# Tuning a minibinder against ribosomal protein eL38

The target was eL38, a small protein of the large ribosomal subunit of Drosophila melanogaster. The binding site spanned two helical stretches and an adjoining loop, mixing hydrophobic side chains with positively charged ones.

Target sequence: MPREIKEVKDFLNKARRSDARAVKIKKNPTNTKFKIRCSRFLYTLVVQDKEKADKIKQSLPPGLQVKEVK

Starting minibinder, 94 residues: SEEEQDSLIASIMILLEEEGDPRELKRLLRQLIRDPNSDRAFNRMSSFIRRVLGSSFSSEELDQYAQLFRRLARSGRLRRLYRNFFGEEFEEEQ

Folding the sequences together gives this model.
Amino acid sequence: MPREIKEVKDFLNKARRSDARAVKIKKNPTNTKFKIRCSRFLYTLVVQDKEKADKIKQSLPPGLQVKEVK
Amino acid sequence: SEEEQDSLIASIMILLEEEGDPRELKRLLRQLIRDPNSDRAFNRMSSFIRRVLGSSFSSEELDQYAQLFRRLARSGRLRRLYRNFFGEEFEEEQ
């Protein structure tokens, strides 16, 4: 069940959950989308600032599989 | 693990920059990196973390984060995180 997250704090908390499995990162011309797959939910964060998105990517826990798409 | 510690601190830096003062964060990081064993530098960083993130985390978590910043400073890893996060090296002392 997809859910959109508005705050970076909430997204980082989701990424550190024990049931977080993978994150997909899609870089679009106007934003970057981070999608975290957990056991029950797919959580999506949309980040407008490319520098912020790069910082978030670097902060992801090492136990998550990270896949950049397109 | 060291990778987990580094990623957690990078996350905390994002939150401190977003919810707090980016210039104060940078100044406090530089002080701690330059003198990792300074109680003053540690206490200032700890106070900043508590002031900015006190409503978001427990007192135990906030203390753990402050101590982790110091641990990373002592190991030299905080300097690397600082460089990656701000995209710059340390400036020479005036």

On the target, one helical stretch supplied Val8, Lys9, Leu12, Asn13 and Arg16. The other supplied Lys52, Lys55, Ile56, Gln58 and Ser59, and the loop added Leu60, Pro61 and Pro62. The binder lay against this surface mainly through helix 1, with support from Ser56 in helix 3 and Phe85 in helix 5.

Each trial altered the working design, meaning the best one found up to that point. All structures and outcomes were computed rather than measured, so every statement about binding is a prediction drawn from a modeled interface.

Trial 1. Glu18Asp and Tyr65Arg together were predicted to bind better. In helix 1, Glu18 had only grazed the target's Val8 and Lys52, whereas the shorter aspartate formed a salt bridge with Lys52. Position 65, in helix 4, had no lasting contact with the target as either residue. The salt bridge was the more visible explanation, but the effects of the two changes could not be separated. Both entered the working design.

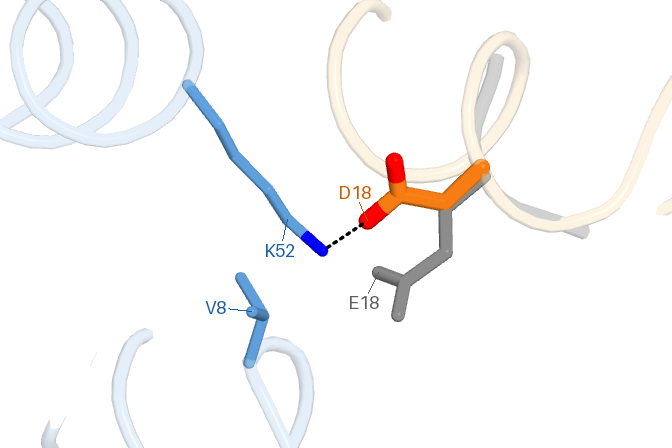
Glu18Asp beside target Val8 and Lys52, with the old side chain in gray, the new one in orange and the target's residues in blue. In every panel, a dashed line is a polar contact in that particular model; some don't hold up in repeat predictions, and the text doesn't count them.

Trial 2. Glu4Val and Ala10Tyr, both in helix 1, left computed binding about the same. Valine still rested on the target's Pro62 but lacked the backbone hydrogen bond to Arg16 seen with glutamate. Tyrosine reached the target's Lys55 and Gln58 as well as Ser59, which alanine had already touched. Elsewhere, binder Leu15 met target Val8, and binder Asn84 hydrogen-bonded to target Gln58. Gains and losses may have canceled, and neither change was kept.

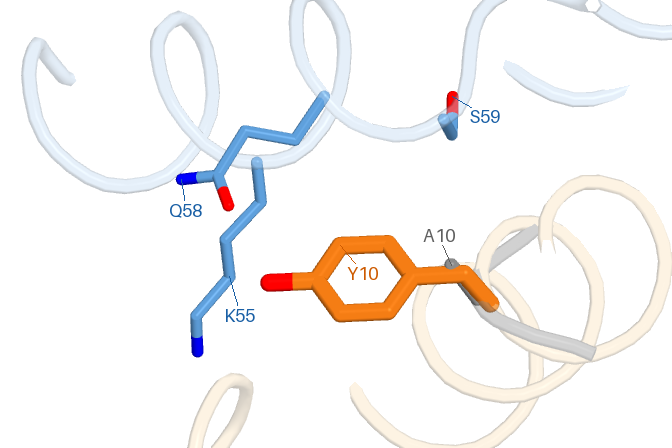
Ala10Tyr with target Lys55, Gln58 and Ser59.

Trial 3. Ser7Thr gave a slight predicted gain. Serine, in helix 1, had hydrogen-bonded to the target's Arg16. Threonine kept that bond, added a backbone hydrogen bond to the same arginine, and settled against the target's Ser59 and Leu60. It carries a methyl group alongside its hydroxyl, which probably let it fill a little more space while still serving as a polar partner. The change was carried forward.

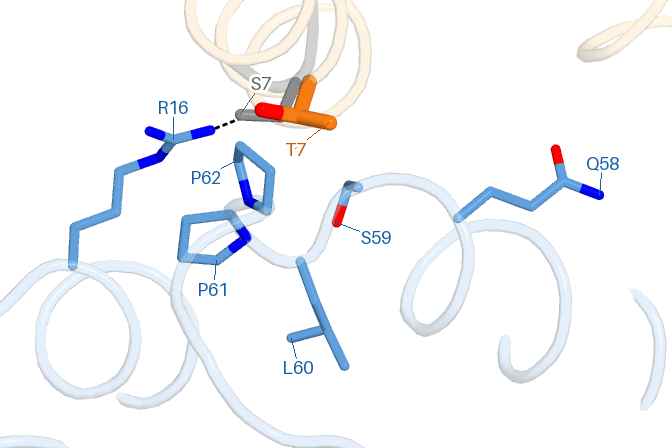
Ser7Thr with target Arg16 and the stretch from Gln58 to Pro62.

Trial 4. With Leu15Glu, computed binding went down sharply. The helix 1 leucine had nestled against the target's Lys9 and Leu12, and with glutamate the binder could no longer be placed reliably. A nearby lysine might seem to invite an acid, but much of a lysine side chain is hydrocarbon. This spot likely needed nonpolar contact, and Leu15 stayed.

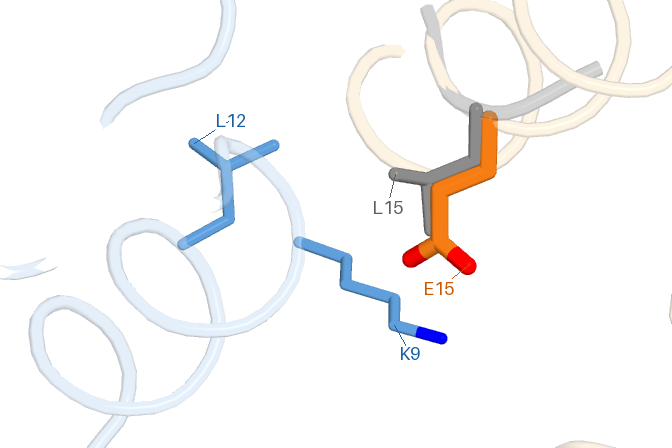
Leu15Glu with target Lys9 and Leu12.

Trial 5. Phe57Tyr was predicted to be slightly helpful. The phenylalanine, in a binder loop, had made no consistent contact, while tyrosine brushed the target's Lys9 and Asn13. Its added hydroxyl may have suited those polar neighbors, though such light contact explains little. Meanwhile, a backbone hydrogen bond to target Arg16 appeared at binder Glu4 and disappeared at Thr7. Tyr57 joined the working design.

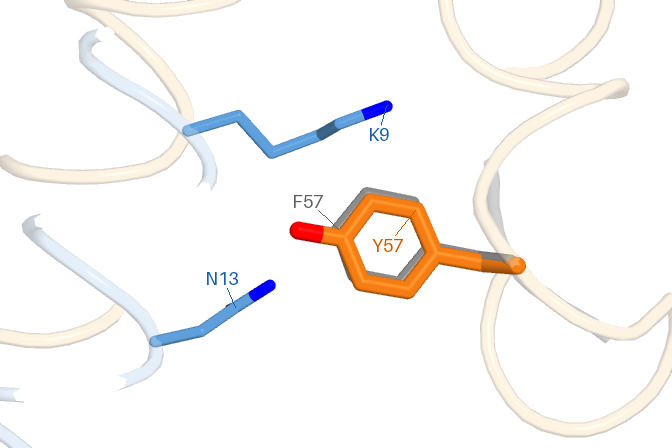
Phe57Tyr with target Lys9 and Asn13.

Trial 6. The pairing of Thr7Phe and Asn84His was predicted to be very damaging. Thr7 had hydrogen-bonded to the target's Arg16 and leaned on Ser59 and Leu60, while Asn84, in helix 5, had only skimmed target Gln58. The variant yielded no trustworthy bound arrangement. Replacing a small hydroxyl-bearing residue with a bulky ring was a plausible cause, but the histidine could have contributed. Both changes were dropped.

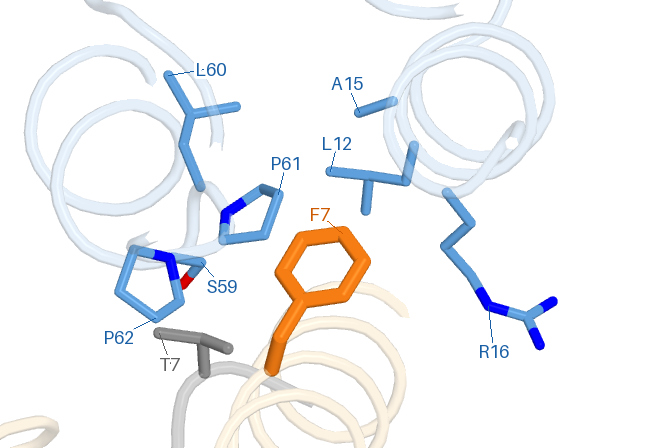
Thr7Phe among target residues including Leu12, Arg16, Ser59 and Leu60.

Trial 7. Thr7Ser was predicted to be harmless, with binding about level. Serine held the hydrogen bond to the target's Arg16 but gave up the packing against Ser59 and Leu60, and binder Ser56 stopped packing against target Lys9. Since undoing trial 3 had no clear cost, the methyl group's contribution was probably marginal. The working design retained threonine.

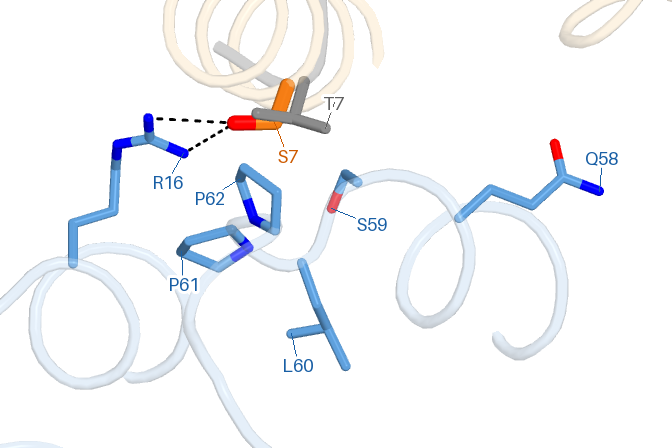
Thr7Ser with target Arg16, Ser59, Leu60 and their neighbors.

Trial 8. Asp18Tyr brought a large predicted loss. Aspartate had formed a salt bridge with the target's Lys52, and with tyrosine the binder's position became uncertain. The missing negative charge, the added bulk or both could have been responsible. The change was discarded.

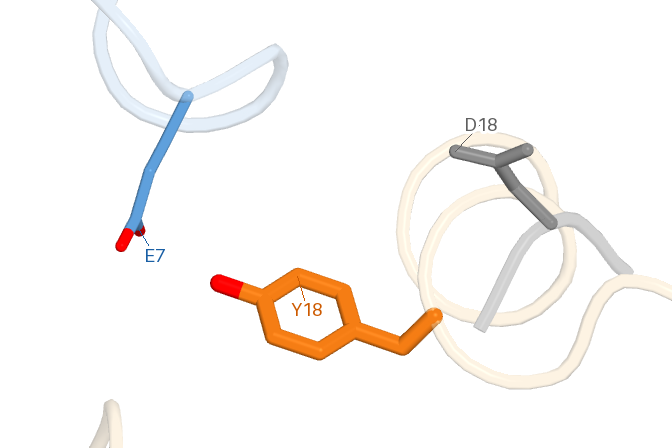
Asp18Tyr with target Glu7, the old binder superimposed on the new pose.

Trial 9. After Ile14Val and Asp18Glu, computed binding went up slightly. Isoleucine, in helix 1, had lain against the target's Lys55 and Ile56, and the smaller valine touched both plus Leu12. Glutamate preserved the salt bridge to target Lys52. Binder Thr7 also gained packing with target Pro62, binder Glu17 with target Lys55, and binder Asn84 made a backbone hydrogen bond to target Gln58. These scattered additions suggested that the binder had settled a little differently. Both changes were adopted.

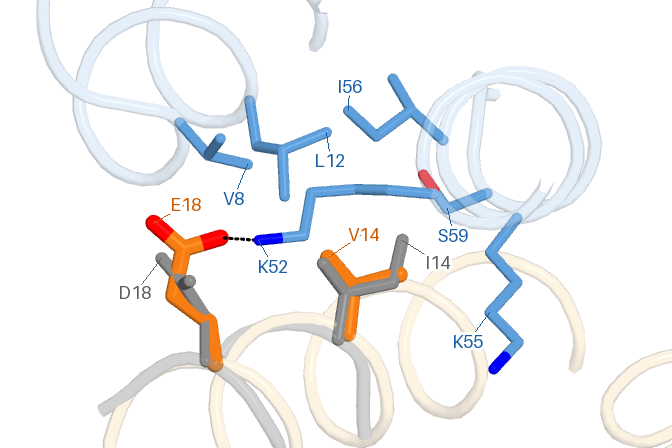
Ile14Val and Asp18Glu with target residues including Leu12, Lys52, Lys55 and Ile56.

Trial 10. A variant carrying Thr7Ser and Glu18Asp was predicted to bind slightly worse. The hydrogen bonds to target Arg16 and the salt bridge to Lys52 survived, but serine lost threonine's contact with the target's Leu60 and Pro62. Binder Ser11 gained packing with target Leu12. Against that, binder Val14 and Glu17 lost packing with target Ile56 and Lys55, respectively, and binder Asn84 lost its bond to Gln58. Shortening both side chains may have loosened the fit, and the pair was set aside.

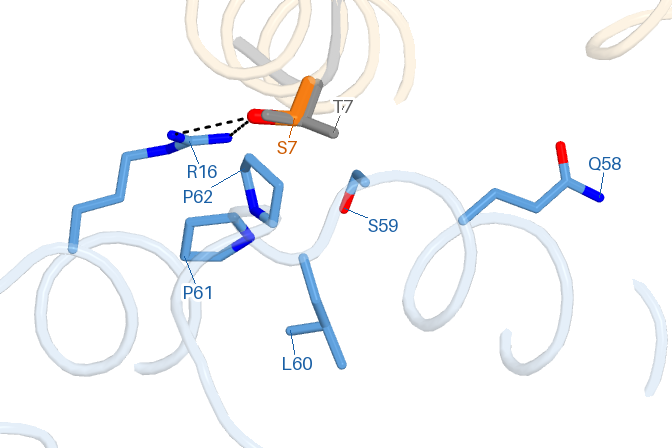
Thr7Ser with target Arg16, Leu60, Pro62 and nearby residues.

Trial 11. On its own, Thr7Ser was predicted to be tolerated, with no clear shift in binding. Serine again kept the hydrogen bonds to the target's Arg16 while letting go of Leu60 and Pro62. Binder Phe85 gained a backbone hydrogen bond to target Gln58, and binder Leu15 lost touch with target Val8. The hydroxyl shared by serine and threonine seemed to matter more than the extra packing. Thr7 remained in place.

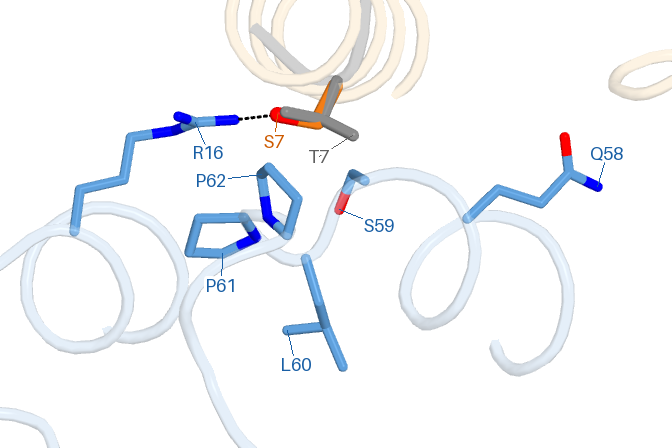
Thr7Ser beside target Arg16 and residues Gln58 through Pro62.

Trial 12. Glu18Asp alone left computed binding essentially unchanged. Either acid reached the target's Lys52, although with aspartate binder Val14 and Glu17 lost their packing against target Ile56 and Lys55. Charge therefore appeared more important than length here, a reason not to credit the aspartate alone for trial 1. Small costs at positions 7 and 18 may have become visible only when combined in trial 10. The working design kept Glu18.

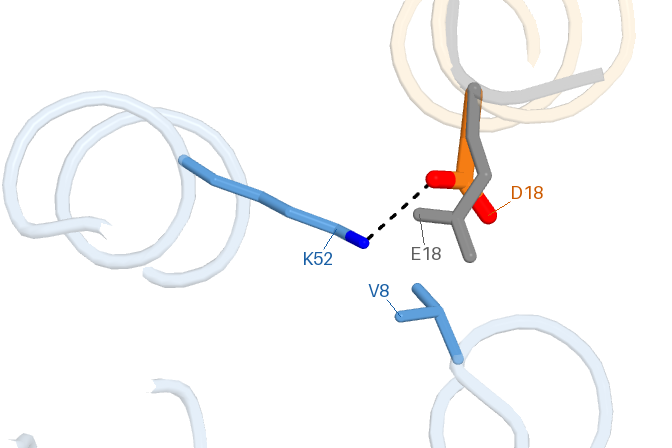
Glu18Asp with target Val8 and Lys52.

Trial 13. Ser11Thr was predicted to be harmful. Serine, in helix 1, had made only glancing contact with the target's Leu12, Arg16 and Ser59. Threonine pressed against Leu12 and hydrogen-bonded to Arg16 and the Ser59 backbone, so the local contacts did not explain the result. Farther away, binder Ser56 lost its hydrogen bond to target Lys9, while binder Glu19 formed a salt bridge with that lysine but came close to the target's like-charged Glu7. Those shifts may have carried a net cost, and serine was retained.

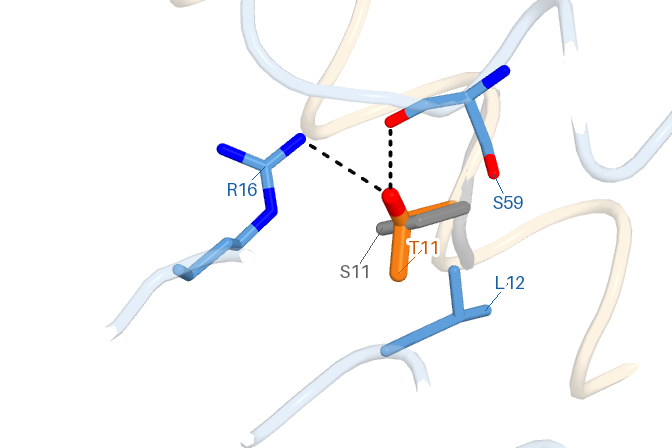
Ser11Thr with target Leu12, Arg16 and Ser59.

Trial 14. Phe85Asp sent computed binding far down. The helix 5 phenylalanine had lain against the target's Lys55, and the aspartate variant found no convincing placement. Although an acid can pair with a lysine's tip, it cannot cover the hydrocarbon stem as a ring can, which may be what mattered here. The change was rejected.

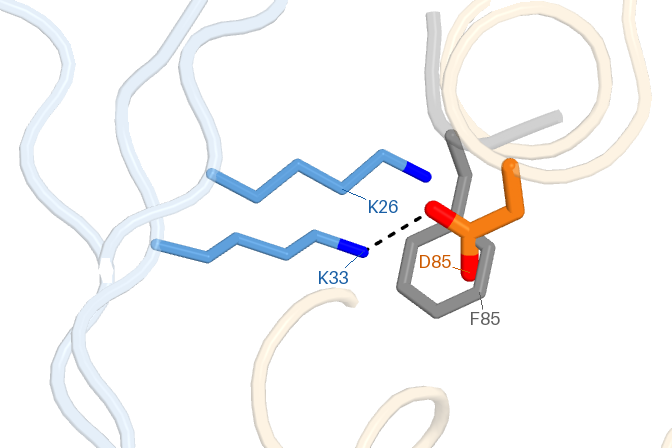
Phe85Asp with target Lys26 and Lys33, the old binder superimposed on the new pose.

Trial 15. Combining Thr7Ser with Phe85Gln produced a large predicted loss. Thr7 had engaged the target's Arg16, Leu60 and Pro62, and Phe85 its Lys55, but the new complex was too uncertain for contacts to be read. Because Thr7Ser alone had been tolerated in this same working design, the glutamine was the likely cause. With trial 14, this pointed to the missing ring more than to an unwelcome charge. Neither change was kept.

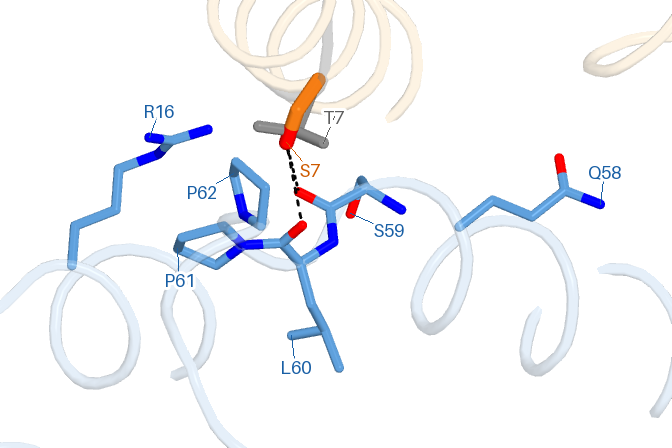
Thr7Ser near target Arg16 and the Gln58 to Pro62 segment.

Trial 16. Glu18Leu was predicted to bind far worse. Leucine sat against the target's Val8 and Lys52 but could not replace glutamate's salt bridge to that lysine. Binder Thr7 shifted from target Pro62 to Pro61, and binder Ser11 and Tyr57 gained packing with target Leu12 and Lys9. Binder Val14 lost target Ile56, and Asn84 lost its bond to target Gln58. As with tyrosine earlier, the result suggested that position 18 needed an acid, and glutamate stayed.

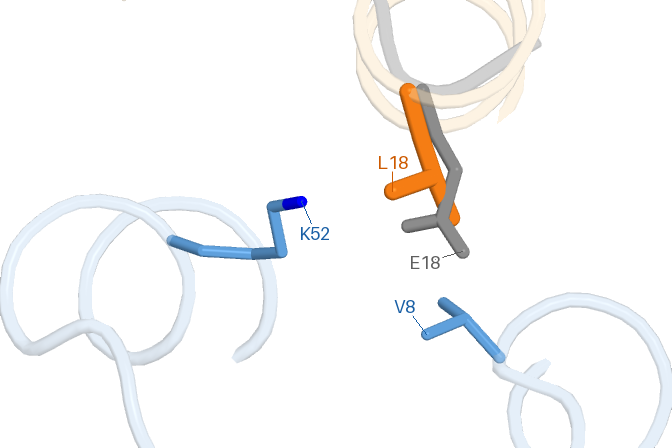
Glu18Leu with target Val8 and Lys52.

The best design overall came from trial 9. It differed from the start by Ser7Thr, Ile14Val, Phe57Tyr and Tyr65Arg, with position 18 back at its original glutamate. It was predicted to bind far better than the starting design, and its interface was modeled with moderate confidence.

Final sequence: SEEEQDTLIASIMVLLEEEGDPRELKRLLRQLIRDPNSDRAFNRMSSFIRRVLGSSYSSEELDQRAQLFRRLARSGRLRRLYRNFFGEEFEEEQ

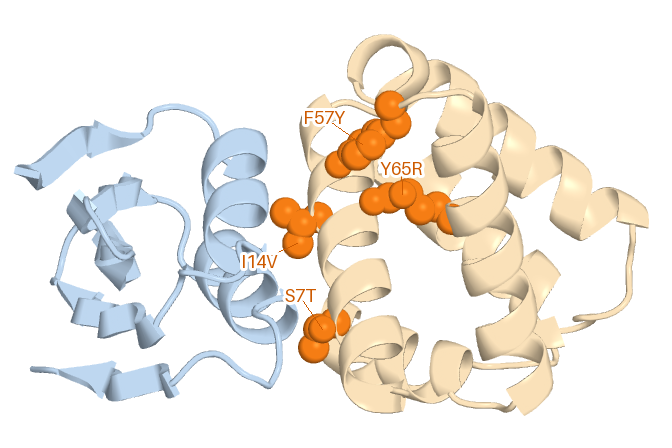
The final complex, with the target in pale blue, the binder in pale orange and the side chains that differ from the start as orange spheres.

For this target, the predictions favored a binder whose helix 1 carried most of the interface, with nonpolar residues between polar anchors. At one end, position 7 did best with a small hydroxyl-bearing side chain, threonine or serine, facing target Arg16. At the other, position 18 called for glutamate or aspartate facing target Lys52. Between them, the favored design used Val14 and Leu15 to cover the target's Val8, Leu12 and Ile56, and kept a small serine at position 11. Target Lys55 was met by both a salt bridge from binder Glu17, which was never varied, and the ring of Phe85 from helix 5. Tyrosine at binder position 57 offered a small predicted bonus.

The predictions disfavored an acid at position 15, a polar replacement for Phe85, leucine or tyrosine in place of the acid at 18, even one extra methyl group at 11, and probably a bulky ring at 7. Despite the site's many positive charges, they favored keeping the binder's nonpolar side chains wherever those already lay against a target lysine.